# Antibody Fv mutations against a DUF7673 domain-containing protein

Target, a DUF7673 domain-containing protein from Methylococcaceae: MAAYDPADTHEEDRNQAVNEFLHRLNAFDAERQSALEAGVPALGRLAKIAGGDTGQASKVRRFLLGLYNGPRFPFVLTELRGLDKQLFEDCMSVLRLDARATIKEVHQYFTNGSDLFEKWAKLESKR

Starting Fv, with heavy (HC) and light (LC) chains each numbered sequentially: VH: EVQLVESGGGLVKPGGSLKLSCAASGFTVRDYSMSWVRQTPEKRLEWVAMIKSKGDETYYPDSVKGRFTISRDNAKNTLYLQMSSLRSEDTAMYYCARIDWFGQFDYWGQGTLVTVSA VL: DIQMTQSPASQSASLGESVTITCLASQTIIAILAWYQQKPGKSPQLLIYATSVLADGVPSRFSGSGSGTKFSFKISSLQAEDFVSYYCQQHFNNHTTFGGGTKLEIK

This is the structural model for those sequences.
Amino acid sequence: MAAYDPADTHEEDRNQAVNEFLHRLNAFDAERQSALEAGVPALGRLAKIAGGDTGQASKVRRFLLGLYNGPRFPFVLTELRGLDKQLFEDCMSVLRLDARATIKEVHQYFTNGSDLFEKWAKLESKR
Amino acid sequence: EVQLVESGGGLVKPGGSLKLSCAASGFTVRDYSMSWVRQTPEKRLEWVAMIKSKGDETYYPDSVKGRFTISRDNAKNTLYLQMSSLRSEDTAMYYCARIDWFGQFDYWGQGTLVTVSA
Amino acid sequence: DIQMTQSPASQSASLGESVTITCLASQTIIAILAWYQQKPGKSPQLLIYATSVLADGVPSRFSGSGSGTKFSFKISSLQAEDFVSYYCQQHFNNHTTFGGGTKLEIK
């Protein structure tokens, strides 16, 4: 009969550790809780923009790709100067989420994150 | 436009089996994780199965694990739910739903009714 | 598994009023929460994802907020079409749980 999938066990163990971290964070660290509160919606708004064909969309894709894999996708920080204010603030919220809460890689907030980010990478490779 | 159309619902005796289908159009189902969600006569929504875009990972709540199997045929743009060992509490409207990037269901079908009764 | 307790189960209100619906999670979650509207005889429709991000085409009178274990959904300036049912949904670890629902009725 079909055996228990070891990959499922490893993911479940990692997610249990995330739950325990969140419980500790909620009890003792208002800054990290605030980073989660602002950062997850901000990541959602940035992802919505990242699928588009504008210069703003391209900058957002490159910003997120830089968090995903800096060696493959180095991000020029001065590109932030060109973002509309709301997009800039969302990028700051995502940076705070990534740096101050640090519970997942940026792509791991998404259900098919690796595929999504690699799709964005393909869009950027069309220069 | 995105459409999801469920079929295969009906009346089944307890202990019986039934296979539901969900035909997708307006998008390539291969690119998305997909789900089945049911709504009981009491109007409660219950997630019952999820399958990743490649079909290599499936997930179920304890209430149906071992009795329900989700599968997909990406060539036919179709999602399936094989149900076995059906119980009266499995009576519900069964919806096919597309999963978007944060696990939200951005498109739902119209549903197909499954009634489990002696 | 994470349980979502949604309240109230039903609520009456008048046109133009505001209402708030609450979902409580049985443990802290990472703000990946959605809200759905369901009209009679129809399937649910996504209104809000990631706690506070409006889905495309959703009027700005709908809003969401929350963190940790407590999440809120608000409708400002109620319209006639808003008197239907609403559900919250959490997603974590490839598992999904819904709130019990709220039926909104016109006074």
């Amino acid at each position: 009969m079909a055996a228990y999938d070891p990959a499922d066990t490893h993911e479940e163990d990692r997610n249990q550790a995330v739950n325990e971290f969140l419980h500790r964070l909620n009890a003792f660290d208002a800054e990290r809780q605030s980073a989660l509160e602002a950062g997850v919606p901000a990541l959602g708004r940035l992802a919505k923009i990242a699928g588009g064909d504008t210069g703003q969309a391209s900058k957002v894709r490159r910003f997120l790709l830089g968090l995903y894999n800096g060696p493959r996708f180095p991000f020029v920080l001065t590109e932030l100067r060109g973002l509309d204010k709301q997009l800039f603030e969302d990028c700051m919220s995502v940076l705070r989420l990534d740096a101050r809460a640090t519970i997942k890689e940026v792509h791991q907030y998404f259900t098919n994150g690796s595929d999504l980010f690699e799709k964005w990478a393909k869009l950027e490779s069309k220069r | 436009e995105v459409q999801l159309v469920e079929s295969g619902g009906g009346l089944v005796k307890p202990g019986g089996s039934l296979k539901l289908s969900c035909a997708a159009s307006g998008f390539t189902v291969r690119d998305y994780s997909m789900s089945w969600v049911r709504q009981t006569p009491e109007k409660r929504l219950e997630w019952v199965a999820m399958i990743k875009s490649k079909g290599d990972e499936t997930y179920y709540p304890d209430s149906v694990k071992g009795r329900f199997t989700i599968s997909r045929d990406n060539a036919k743009n179709t999602l399936y739910l094989q149900m076995s060992s059906l119980r009266s509490e499995d009576t519900a409207m069964y919806y096919c739903a597309r999963i978007d990037w944060f696990g939200q269901f951005d498109y739902w079908g119209q549903g197909t009714l499954v009634t489990v009764s002696a | 598994d994470i349980q979502m307790t949604q309240s109230p189960a039903s609520q009456s209100a008048s046109l133009g009023e505001s209402v708030t619906i609450t979902c409580l999670a049985s443990q802290t979650i990472i703000a990946i929460l959605a809200w759905y509207q369901q009209k009679p005889g129809k399937s649910p429709q996504l209104l809000i994802y990631a706690t506070s991000v409006l889905a495309d085409g959703v009027p700005s009178r709908f809003s969401g907020s929350g963190s940790g274990t407590k999440f809120s959904f608000k409708i400002s300036s109620l319209q006639a079409e808003d008197f239907v049912s609403y559900y919250c949904q959490q997603h974590f670890n490839n598992h999904t749980t819904f709130g019990g629902g709220t039926k909104l009725e016109i006074k």

All structures and outcomes here were computed by structure prediction, and none was measured in a laboratory.

Round 1. HC F102->Y, in CDR-H3, made predicted binding much weaker than in the starting design, which remained the parent. The phenylalanine had rested against target L43, G44, Y109 and F110, whereas the tyrosine kept only G44 and F110. The added hydroxyl probably suited this largely nonpolar site poorly.

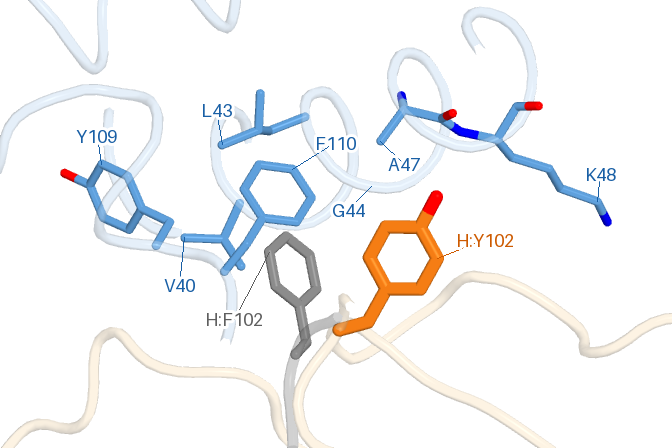
HC F102->Y near target L43, G44, Y109 and F110, with the old side chain gray, the new one orange and target residues blue. In every panel, a dashed line is a polar contact in that particular model; the text counts only contacts that most of the models share.

Round 2. With HC S33->H + LC I30->L, predicted affinity increased, and this variant became the parent. In CDR-H1, the histidine kept the serine's hydrogen bond to target N112 and added packing against the T111 and N112 loop. In CDR-L1, the leucine retained target I103 and Y109 and also reached L36 and K104. HC W101 gained a further backbone hydrogen bond to target T111. Both new side chains covered more surface, and either could have produced the gain.

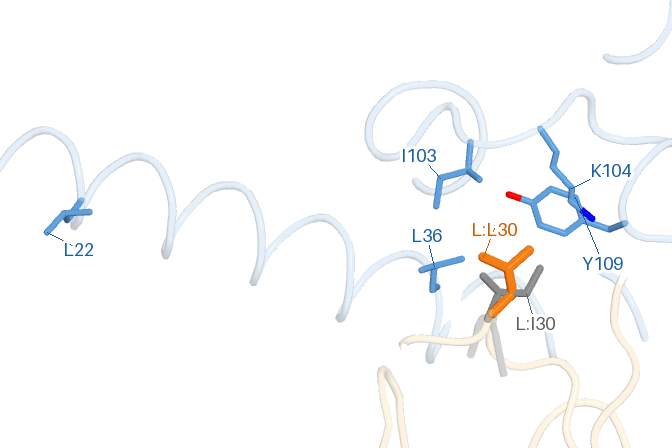
LC I30->L among target L22, L36, I103, K104 and Y109.

Round 3. Computed binding went down with HC D100->L + LC S52->V, and the parent was kept. The leucine in CDR-H3 lost the aspartate's backbone hydrogen bond to target T111. The valine in CDR-L2 lay against target P41, which the serine had only grazed, but LC L30 lost target I103 and K104. New packing near target V40 and G44 apparently did not compensate.

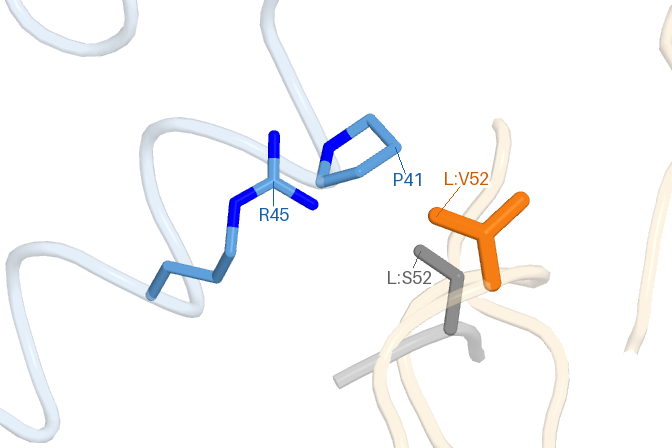
LC S52->V beside target P41 and R45.

Round 4. LC A31->P, in CDR-L1, left predicted affinity essentially unchanged and was not carried forward. The proline kept the alanine's contact with target V40 and added L36 on the same helix. However, LC A50 lost target V40, and LC G68 lost a backbone hydrogen bond to target Q33. The gains and losses may have cancelled.

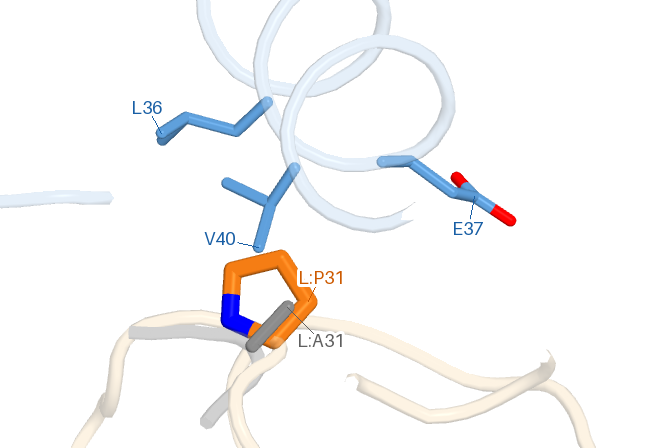
LC A31->P beside target L36, E37 and V40.

Round 5. The modelled interface deteriorated sharply with HC G103->R + LC I32->T, so the parent stayed. The CDR-H3 glycine had lightly touched target T111, and the CDR-L1 isoleucine had brushed target V40 and Y109. The variant could not be placed reliably on the target, leaving its contacts unknown. Crowding by the arginine or loss of the isoleucine's nonpolar bulk were both plausible causes.

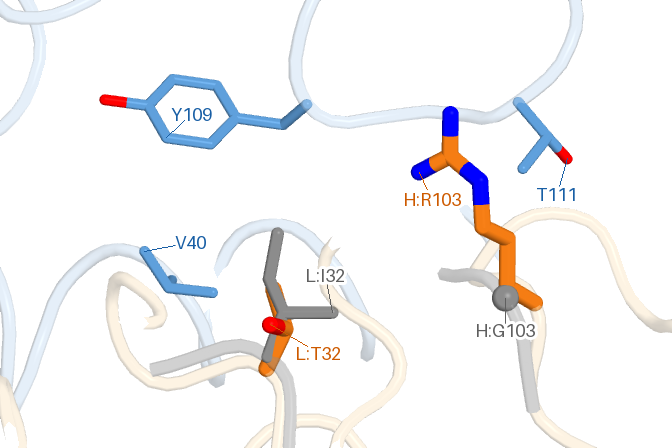
HC G103->R + LC I32->T, with target V40, Y109 and T111.

Round 6. HC G103->P + LC D56->E gave weaker predicted binding and was discarded. In CDR-L2, the glutamate preserved the aspartate's salt bridge to target K48. The proline pressed more closely on target T111 than the glycine had, but its neighbors suffered: HC W101 lost a backbone hydrogen bond to T111, and HC F102 left target Y109. A rigid ring may have distorted CDR-H3, although its effect was not isolated.

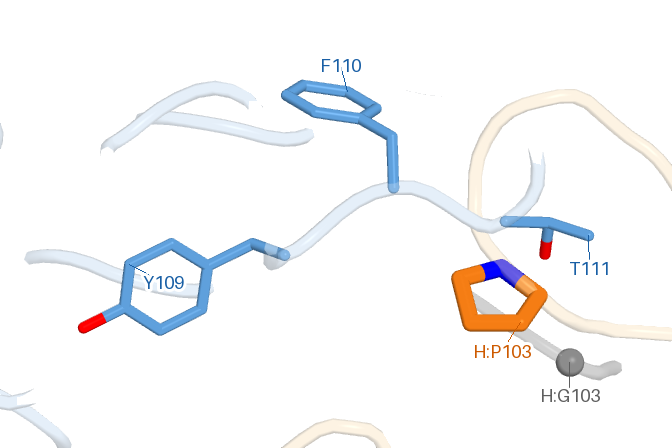
HC G103->P near target Y109, F110 and T111.

Round 7. LC S52->D alone decreased predicted affinity greatly, and the parent was retained. Unlike the serine, the aspartate packed against target P41 and formed a salt bridge with R45. Elsewhere, HC W101 lost target K48 and a backbone hydrogen bond to T111, while LC L30 lost target I103. As with valine in round 3, closer contact at the edge may have shifted the Fv away from more valuable interactions.

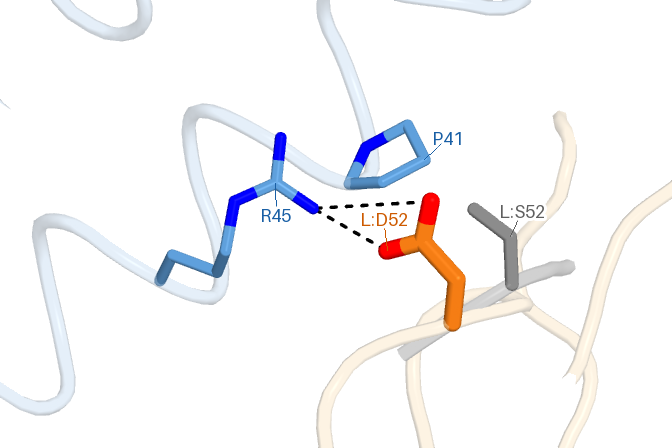
LC S52->D beside target P41 and R45.

Round 8. With HC S53->D + HC F102->Y, computed binding went down steeply, and neither mutation was kept. In CDR-H2, a serine that had skimmed target N112 became a negative charge near target D115, a likely source of repulsion. The tyrosine this time held the phenylalanine's contacts and hydrogen-bonded to the backbone of target V40, although LC A50 lost V40 and LC G68 lost its bond to target Q33. Tyrosine alone had been unfavorable in round 1, so the charge need not have been the only cause.

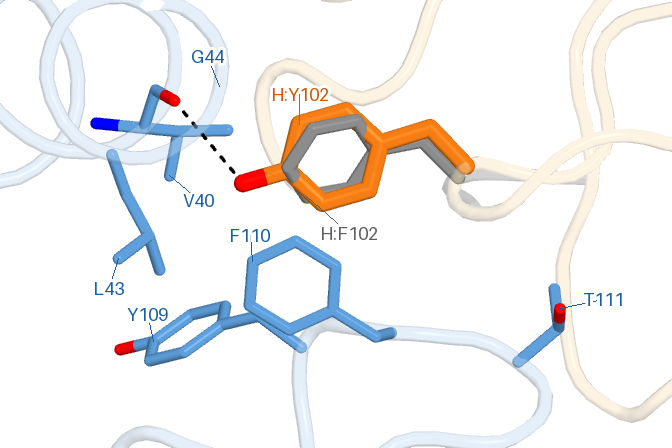
HC F102->Y among target V40, G44, Y109 and F110.

Round 9. Predicted binding was far weaker with LC L30->V + LC A50->Q, and the parent stood. The leucine had spanned target L36, I103, K104 and Y109, and the CDR-L2 alanine had sat against target V40. No dependable binding arrangement emerged for the variant. Valine may have been too short for its site, or glutamine too large and polar for the helix face.

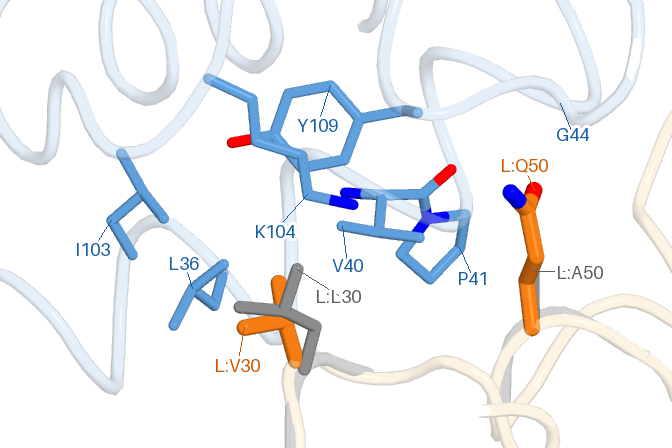
LC L30->V + LC A50->Q laid onto the parent's pose, near target L36, V40, I103, K104 and Y109.

Round 10. HC S53->D + LC A50->S caused the modelled interface to deteriorate markedly and was dropped. The aspartate again lay close to the like charge of target D115. The serine exchanged the alanine's packing on target V40 for faint contact with V40, P41 and G44, and LC L30 lost target I103. Charge repulsion and a polar group against a nonpolar patch could each have contributed.

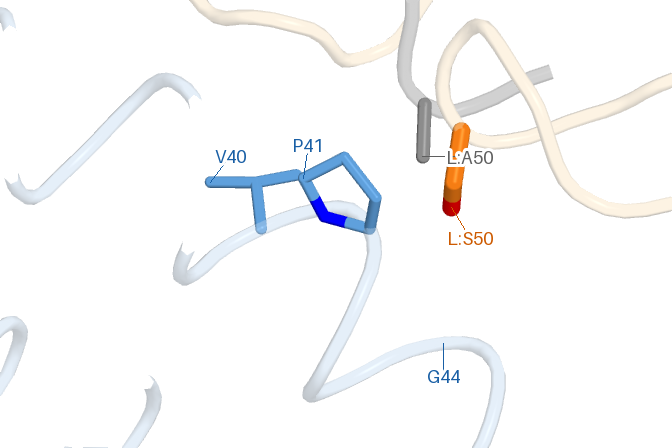
LC A50->S facing target V40, P41 and G44.

Round 11. Predicted affinity decreased substantially with LC A31->T + LC H91->Y, leaving the parent in place. The alanine had contacted target V40, and the CDR-L3 histidine had lain against target T111. The variant's position on the target was too uncertain to assign contacts. Because proline had been tolerated at LC 31, a small increase in size there was an unlikely explanation by itself. Threonine's polarity or branching, or tyrosine's bulk, may have mattered.

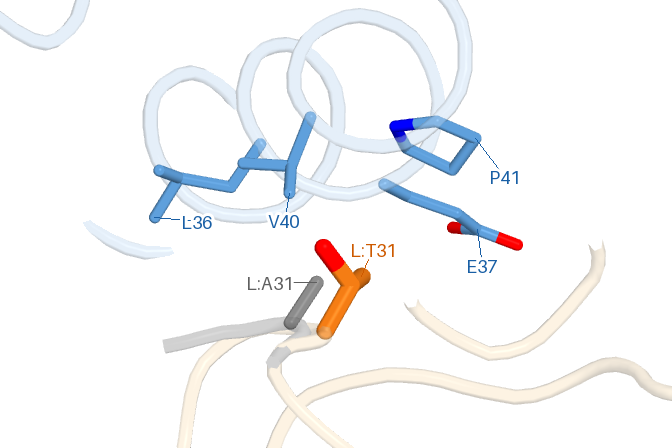
LC A31->T near target L36, E37, V40 and P41.

Round 12. HC I99->F + LC H91->D made computed binding go down and was not adopted. In CDR-H3, the phenylalanine touched target T111 as lightly as the isoleucine had. The shorter, charged aspartate gave up the histidine's contact with T111, and HC F102 gained target V40 but lost Y109. Reduced support for the target loop was a possible cause.

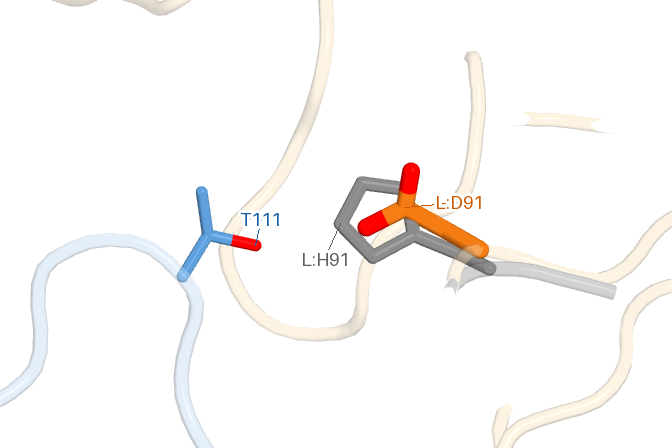
LC H91->D near target T111.

Round 13. LC S52->E produced weaker predicted binding, and the parent was kept. Like aspartate, glutamate lay against target P41 and paired with R45, while LC A50 lost target V40. The penalty was smaller than in round 7, perhaps because the longer side chain reached R45 with less disturbance. Neither salt bridge outperformed the small, neutral serine.

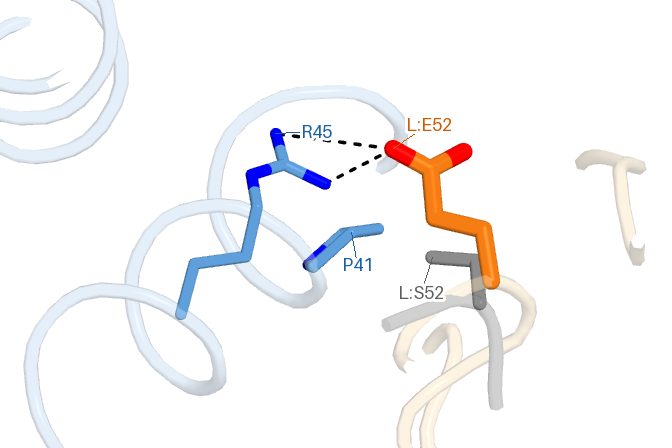
LC S52->E beside target P41 and R45.

Round 14. The modelled interface improved with HC W101->L, in CDR-H3, which gave a new parent. The leucine gave up target L116 but retained the tryptophan's packing on A47, K48 and F110 and its backbone hydrogen bonds to T111. Target K48 switched its salt bridge from LC D56 to HC D100, while LC A31 reached target L36 and LC S67 reached target Q33. The smaller hydrophobic side chain may have let the Fv settle more closely along the helix.

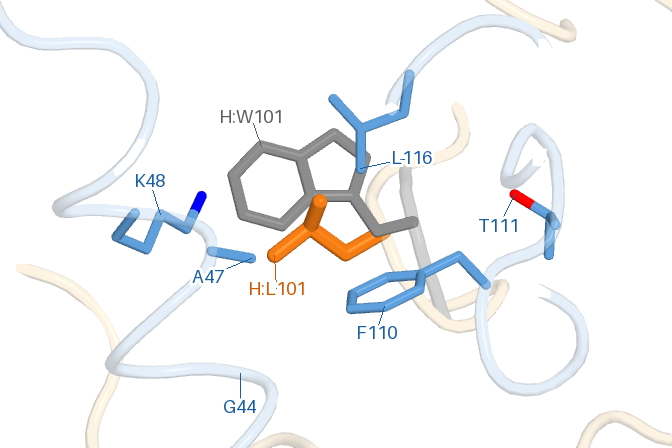
HC W101->L among target A47, K48, F110, T111 and L116.

Round 15. Computed binding held steady with HC R30->S, in CDR-H1, and the parent was unchanged. Neither residue made lasting contact with the target, consistent with a position outside the interface.

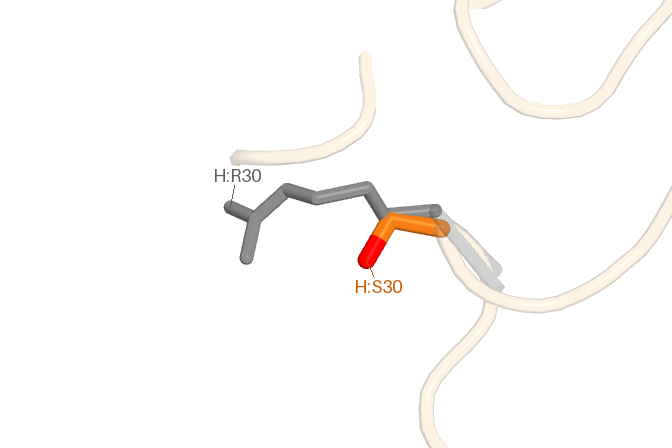
HC R30->S, with no target residue close enough to be drawn.

Round 16. With HC Q104->E + LC T96->S, predicted affinity increased, and both mutations were kept. Neither the CDR-H3 position nor the CDR-L3 position contacted the target consistently, before or after. HC L101 gained packing on target G44, which hinted at an indirect loop adjustment, but the contacts did not establish a cause.

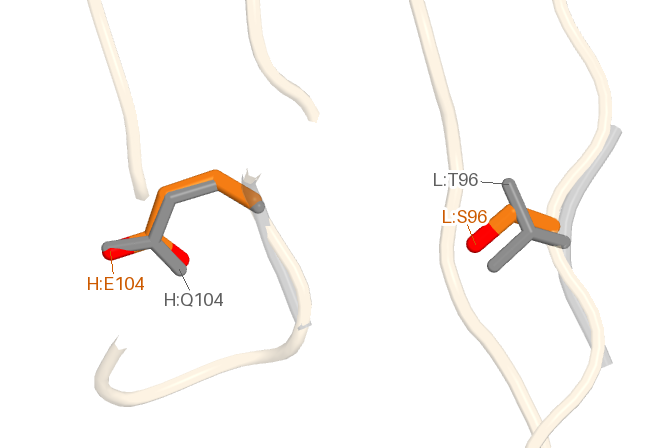
HC Q104->E + LC T96->S, with no target residue close enough to be drawn.

The best design overall carried HC S33->H + HC W101->L + HC Q104->E + LC I30->L + LC T96->S. Its interface was modelled with confidence, and its predicted binding was much stronger than at the start.

Best design: VH: EVQLVESGGGLVKPGGSLKLSCAASGFTVRDYHMSWVRQTPEKRLEWVAMIKSKGDETYYPDSVKGRFTISRDNAKNTLYLQMSSLRSEDTAMYYCARIDLFGEFDYWGQGTLVTVSA VL: DIQMTQSPASQSASLGESVTITCLASQTILAILAWYQQKPGKSPQLLIYATSVLADGVPSRFSGSGSGTKFSFKISSLQAEDFVSYYCQQHFNNHSTFGGGTKLEIK

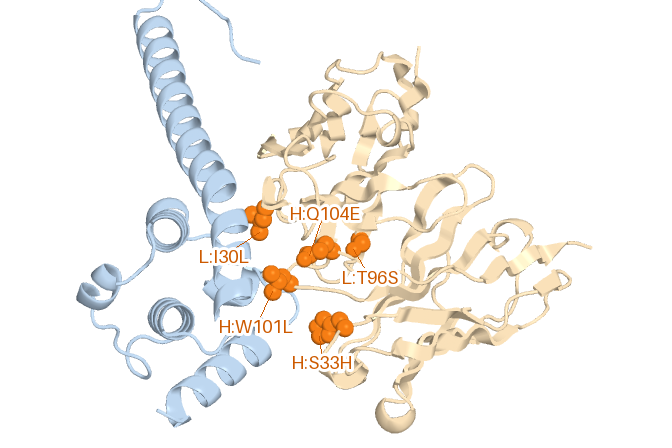
The whole final complex, with the target pale blue, the Fv pale orange and side chains that differ from the start as orange spheres.

The predictions favored a hydrophobic CDR-H3 tip between the target's V40 to K48 helical face and its Y109 to T111 segment. Leucine was preferred to tryptophan at HC 101, whose backbone bonded to target T111, and phenylalanine to tyrosine at HC 102. The best design also placed HC H33 against target T111 and N112, and LC L30 against target L36, I103 and K104. Compact nonpolar side chains at LC 31 and 50 covered target V40, with LC V53 on target P41 and R45. Around this core, HC D100 paired with target K48, HC K54 paired with target D115, and the LC framework at positions 66 to 68 met target Q33 and E37.

The predictions argued against a hydroxyl at HC 102 and against acidic residues at LC 52, even when they paired with target R45. Less certainly, because these mutations came in pairs, they disfavored a negative charge near target D115, polar residues facing target V40, and replacement of HC G103 or LC H91. Overall, they favored preserving the nonpolar core and its backbone bonding over adding contacts at the edge.